# Nanobody substitutions against a DUF4189 protein

The target is a DUF4189 domain-containing protein from Pseudomonadota.

Target sequence: MFRFLFLFYIFISISYGSDQKGNTFIQQLLEWNIDYKKLDKFKSGAGCMPKNKSKYEALGLSYNLADINYAKKIALQGCEQMKKKNKILNECNCEIIFINNHFVTKE

Starting nanobody (both chains are numbered sequentially): QVQLVESGGGPVEAGGSLRLSCAASGRTFSIQSMAWFRQAPGKEREFLSVLFLGLEAPSIADSVKGRFTMSRDPAKITVYLQMNGLKPEDTAVYYCAALRSPPNAIYLGLRGFDDWGQGTQVTVSS

In silico complex, binder last:
């Protein structure tokens, strides 16, 4: 019983955190009238959320590309460009958030 | 280099309409989004709308939603801002801006537009 409760607690914590970042990405794009889930693949999204913030302050995404590795590269480059332009270089790191429609889970 | 030229500003009576145009020239193949901003005297620059040229629908700021619409010429890199129901508080210099990115890429942030026009004055009389 104790071992199952411990594993269940860890799983819930990881899933909960991952869903918040993914939902924030989708909702911020919808504020810009971009429906990420309807964009054609191959596609990827990357973002930078400073530690004390509840929103991404730099975002990059790619869509309708022929290669997923290139799609990921373009998304990350966009996030890094916007970090520089918004002067937030040291407040967060750009991370892949979506690969196609799959949210990237970190453990 | 990209050059942006706004036109269509001028005096207008309250309740009236204006259509602003922004024509892009130069190395326009690198432009993936175009936006409208305005700045009233003594105020900070305000975002109004953005069109991501690879997508069909623009994003419009809540403050002007229902009165302003953004569109583009399908044949060239020209965007429009249709302004209806104009009020004295809409008096400002209106600016066009462009953001460069690779094809099929969208970069988001309120800062970091690469190219700006000189602006066009809109003056709404009561």

Every structure and outcome here is a computed prediction, untested by experiment.

## CDR3 and CDR2 around target Trp32

Binder Leu110 rests against target Trp32. What does L110R do to the starting design, the first reference?

Result: The prediction is essentially unchanged, so the reference stays. Arg110 finds no lasting partner and binder Leu55 leaves target Tyr63, suggesting that the Leu110 contact is dispensable.

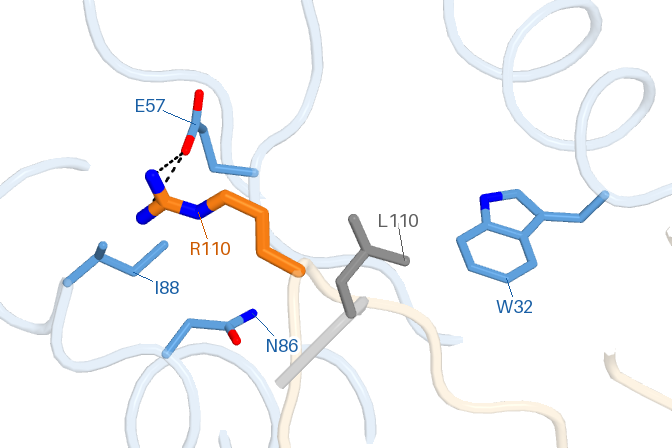
L110R near target Trp32, Glu57 and Asn86, with the old side chain gray, the new one orange and target residues blue. Throughout, dashed lines are the polar contacts of just the one model drawn; some don't hold up in repeat predictions, and the text doesn't count them.

Binder Pro58 hydrogen-bonds through its backbone to target Asn33, Ala105 grazes target Leu61 to Tyr63 and Ile74, and Gly109 grazes target Met82 and Asn86. How does P58V/A105S/G109T fare?

Result: It is predicted to bind more tightly and becomes the reference. Val58 keeps the backbone bond, Ser105 still makes little contact, and Thr109 hydrogen-bonds to target Asn86. That new polar pairing may help, but no substitution is isolated, and neighbouring contacts also rearrange.

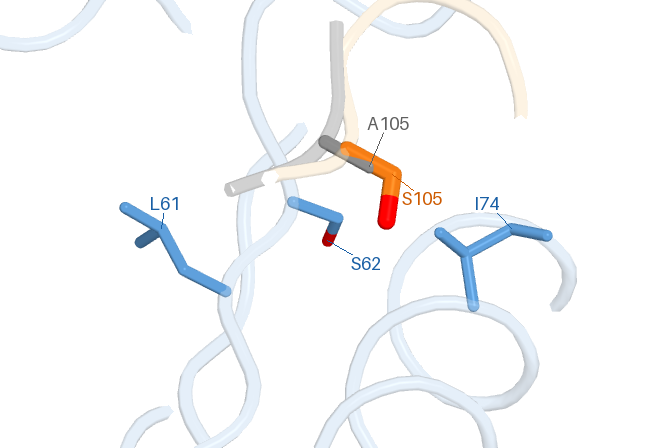
A105S beside target Leu61, Ser62 and Ile74.

Binder Leu108 nestles among target Leu29, Trp32 and Leu59. What follows from L108V?

Result: The variant comes out level in the prediction and is not kept. The shorter valine reaches only Trp32, so partly filling this hydrophobic patch may suffice.

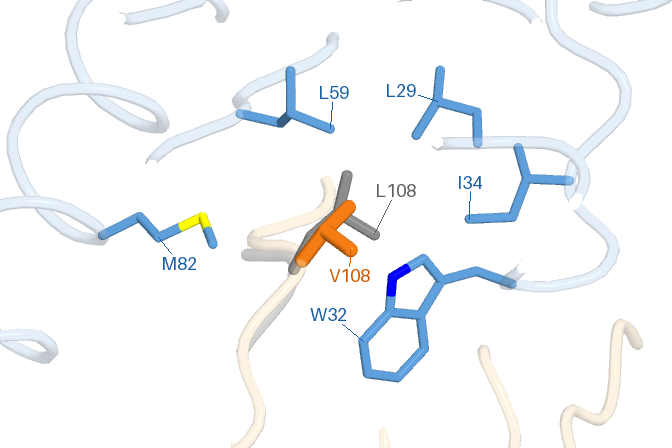
L108V among target Leu29, Trp32 and Leu59.

## The target strand and neighbouring helix

Binder Gly54 grazes target Tyr63, and Thr109 bonds to target Asn86. Binder Asn104 pairs backbones with Tyr63, lies against it and target Leu65, and bonds to the backbone of target Asn64. What happens with G54F/N104I/T109L?

Result: The modelled interface deteriorates sharply, leaving no reliable binding arrangement. Replacing two hydrogen-bonding side chains with hydrocarbon could be responsible, as could the bulk added at 54.

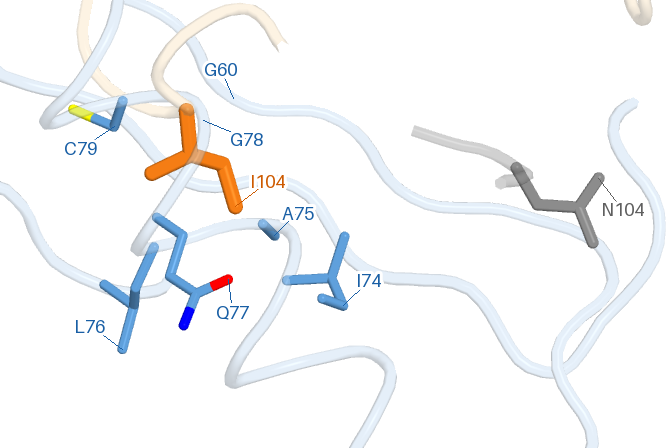
N104I overlaid on the reference pose, with target Gly60, Ile74 and Gly78.

Binder Leu55 touches target Ile34, Leu39 and Tyr63. Binder Ile106 touches target Leu61 and Tyr63, pairing backbones with Leu61, while the Gly112 backbone bonds to target Lys85. How does L55I/I106P/G112A compare?

Result: It falls far behind in the prediction and cannot be placed with confidence. Proline lacks a backbone amide hydrogen, so disrupted pairing at 106 is a plausible cause.

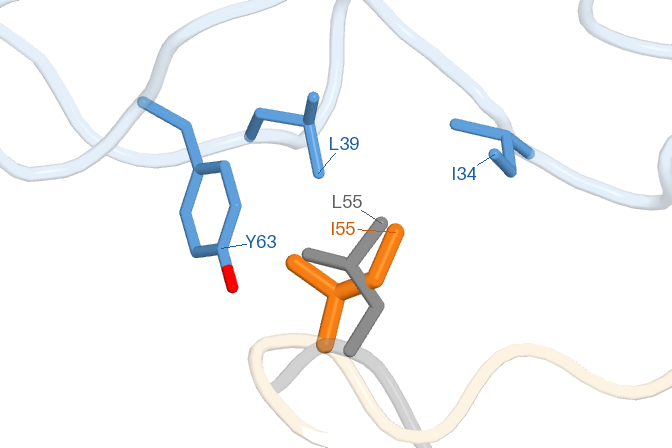
L55I overlaid on the reference pose, with target Ile34, Leu39 and Tyr63.

Binder Ser105 lightly touches target Leu61, Tyr63 and Ile74, Leu110 meets target Trp32, and Arg111 skims target Lys85 and Asn86. What does S105T/L110I/R111K do?

Result: This variant is predicted to bind more weakly. Thr105 now presses on Ile74, while Ile110 and Lys111 keep their predecessors' contacts. These contacts do not explain the decline.

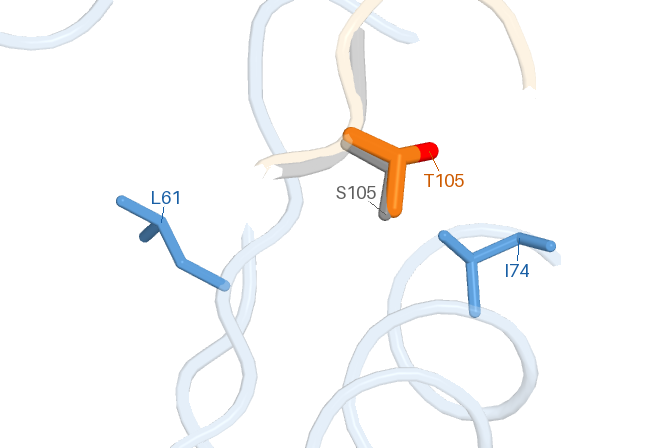
S105T beside target Leu61 and Ile74.

Binder Phe52 lies against target Trp32 and Ile34, with Ser105 and Leu110 placed as before. What about F52Y/S105T/L110Y?

Result: It comes out behind in the prediction. Both tyrosines preserve the old contacts, Thr105 again meets target Ile74, and binder Leu55 leaves Ile34. Shared with the previous variant, S105T is a suspect, although it is never tested alone.

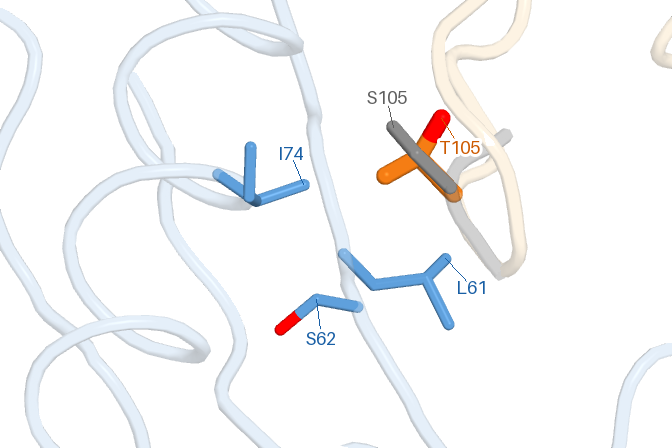
S105T with target Leu61, Ser62 and Ile74.

Binder Asn104 pairs with target Tyr63, Leu108 occupies the hydrophobic patch at target Trp32, and Gly112 bonds to target Lys85. How does N104V/L108N/G112T fare?

Result: Much weaker binding is predicted, with no dependable placement. A polar amide probably suits the patch poorly, though either of the other substitutions could contribute.

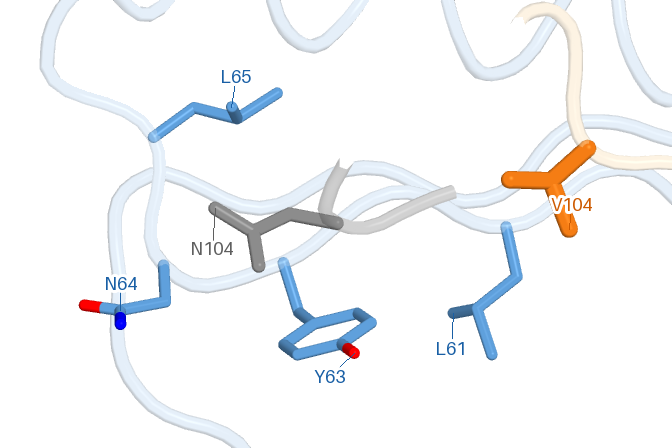
N104V overlaid on the reference pose, with target Tyr63, Asn64 and Leu65.

Binder Ser59 and Leu108 both touch target Trp32, and Gly112 bonds to target Lys85. What follows from S59P/L108N/G112A?

Result: The modelled interface deteriorates greatly, and its geometry is uncertain. Asn108 may again be costly to bury, while proline could distort the CDR2 backbone.

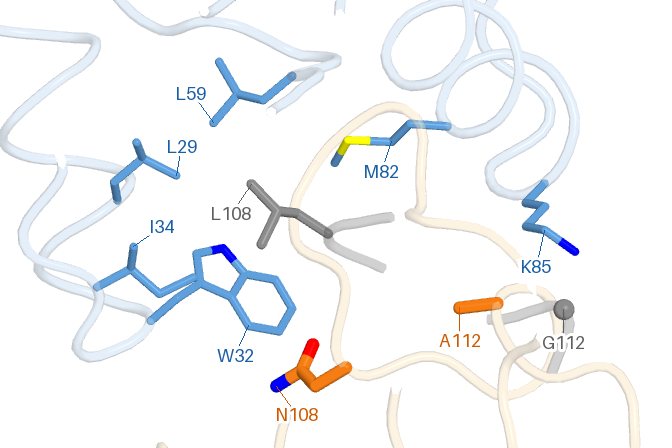
L108N/G112A overlaid on the reference pose, with target Leu29, Trp32, Leu59 and Lys85.

Binder Asn104 lies along target Tyr63 to Leu65, bonding to the backbones of Tyr63 and Asn64. What does N104W alone do?

Result: It comes out far behind in the prediction. Trp104 keeps the backbone pairing and touches all three residues, but the Asn64 bond disappears and the binder shifts. Since the variants carrying isoleucine or valine here also fare badly, this site seems to prefer a compact polar side chain.

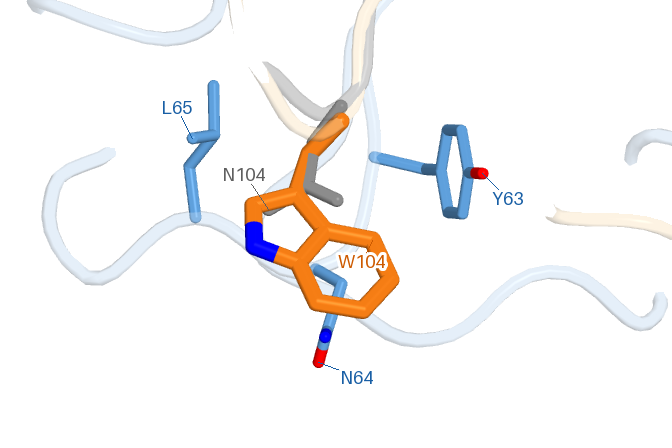
N104W beside target Tyr63, Asn64 and Leu65.

## Target Trp32 and the helix bearing Ile74

Binder Phe52 and Leu108 both contact target Trp32 and its hydrophobic neighbours, while Ser105 skims target Ile74. How does F52D/S105T/L108D compare?

Result: It is predicted to bind far more weakly, and no trustworthy complex emerges. The likely reason is the cost of stripping water from two carboxylates against a nonpolar surface.

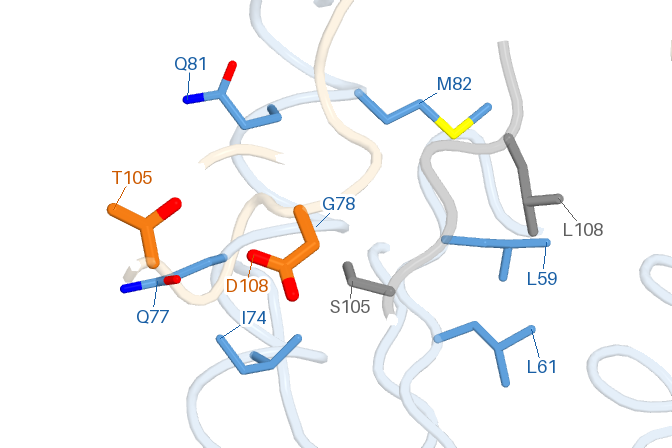
L108D/S105T overlaid on the reference pose, with target Leu59, Leu61, Ile74 and Met82.

Binder Phe52 covers target Trp32 and Ile34, Gly54 grazes target Tyr63, and Pro102 rests on target Ile74. What happens with F52V/G54I/P102L?

Result: The prediction puts it far behind, without a settled binding position. Loss of the aromatic ring, crowding at 54 or a more flexible CDR3 might each contribute.

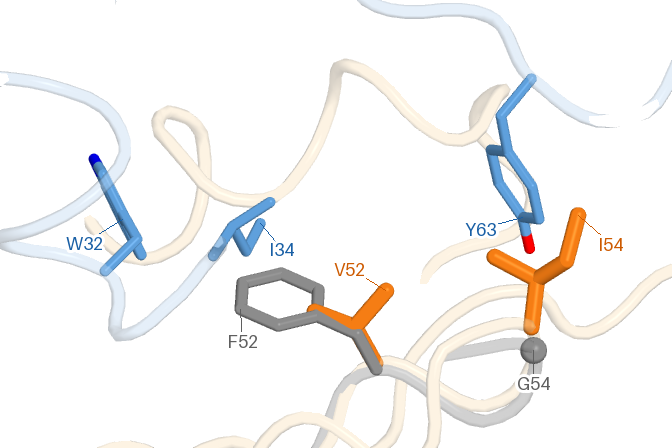
F52V/G54I overlaid on the reference pose, with target Trp32, Ile34 and Tyr63.

Binder Ser59 touches target Trp32, Ser105 skims target Ile74, and Tyr107 lies along target Gly78, Gln81 and Lys85. What does S59L/S105M/Y107W do?

Result: The modelled interface deteriorates markedly. Yet Leu59 of the binder retains Trp32, Met105 reaches target Ile74, Gln77 and Gly78, and Trp107 adds target Met82. The contacts alone offer no explanation, though three larger side chains may strain the fit.

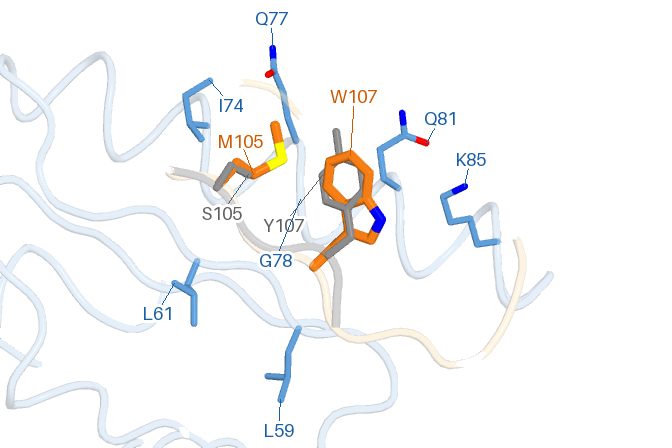
Y107W/S105M with target Ile74, Gln77, Gly78, Gln81 and Lys85.

## The edges at target Asn33 and Asn86

Binder Ala57 only brushes target Asn33. What is the effect of A57I?

Result: The modelled interface improves, making this the reference. Ile57 lies against Asn33, probably helped by its longer reach. Elsewhere, binder Tyr107 bonds to the backbone of target Ile74 and trades target Lys85 for Met82, while binder Leu108 regains the starting design's backbone pairing with target Leu59. Some of the benefit may therefore be indirect.

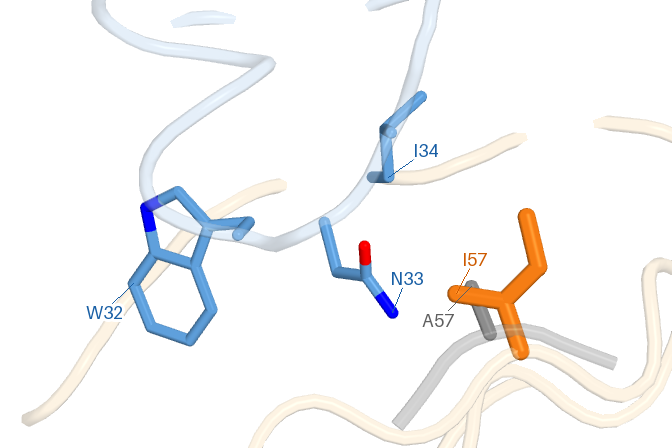
A57I beside target Trp32, Asn33 and Ile34.

In this reference, binder Glu56 and Arg111 have no lasting target contact, and Leu110 touches target Trp32. How does E56D/L110R/R111G fare?

Result: It comes out ahead in the prediction and is carried forward. Arg110 lies against Trp32, Asp56 and Gly111 remain without partners, and binder Gly112 loses its bond to target Lys85. The contacts do not account for the gain. L110R alone is neutral in the starting design, so its context or its companions may matter.

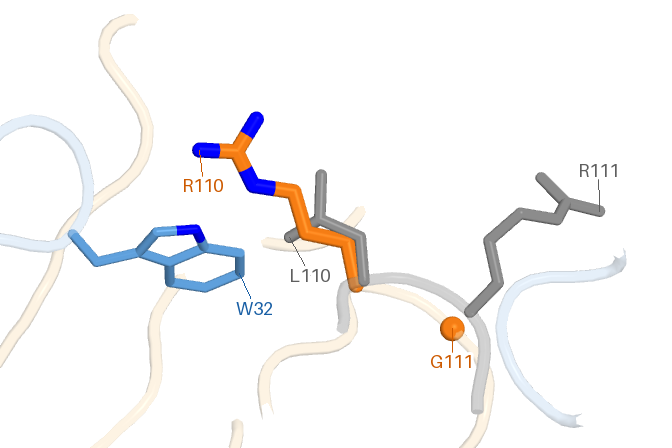
L110R/R111G near target Trp32.

Binder Leu55 touches target Leu39 and Tyr63, the Val58 backbone bonds to target Asn33, and Thr109 touches target Met82 while bonding to Asn86. What follows from L55D/V58L/T109P?

Result: Predicted binding is far weaker. Asp55 hydrogen-bonds to Tyr63 but loses Leu39, Leu58 keeps the backbone bond, and Pro109 loses the Asn86 bond. Binder Arg110 leaves target Trp32 for a salt bridge with target Glu57. The new polar contacts apparently cannot repay the losses.

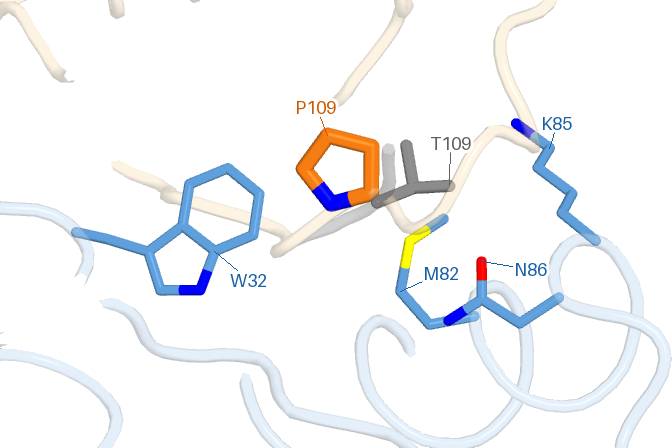
T109P among target Trp32, Met82, Lys85 and Asn86.

## The whole interface

The best design carries E56D/A57I/P58V/A105S/G109T/L110R/R111G and is predicted to bind far more tightly than the start, with a confidently modelled interface.

Final sequence: QVQLVESGGGPVEAGGSLRLSCAASGRTFSIQSMAWFRQAPGKEREFLSVLFLGLDIVSIADSVKGRFTMSRDPAKITVYLQMNGLKPEDTAVYYCAALRSPPNSIYLTRGGFDDWGQGTQVTVSS

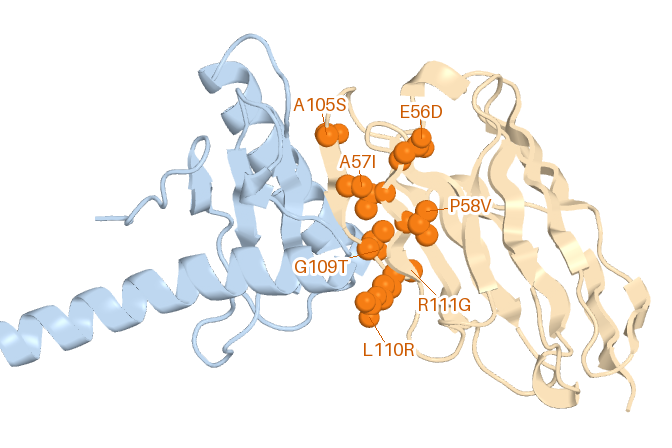
The final complex, with the target pale blue, the binder pale orange and side chains that differ from the start as orange spheres.

The predictions favor a CDR3 whose backbone pairs with target Tyr63, Leu61 and Leu59 through binder positions 104, 106 and 108. They favor compact, polar Asn104 and aliphatic side chains at 106 and 108, with valine tolerated at 108. Around target Trp32, Asn33 and Ile34, the preferred design offers aromatic Phe52, hydrophobic Ile57 and small Ser59, with Leu55 covering target Leu39 and Tyr63. Along the target helix it places Pro102 and Tyr107, a hydrogen bond from Thr109 to target Asn86, and a salt bridge from Asp114 to target Lys85.

The predictions disfavor tryptophan at binder position 104. Less certainly, because the substitutions come in groups, they also disfavor charge at 52 or 55, polar residues at 108, proline at 59, 106 or 109, and added bulk at 54, at 112 or beyond serine at 105.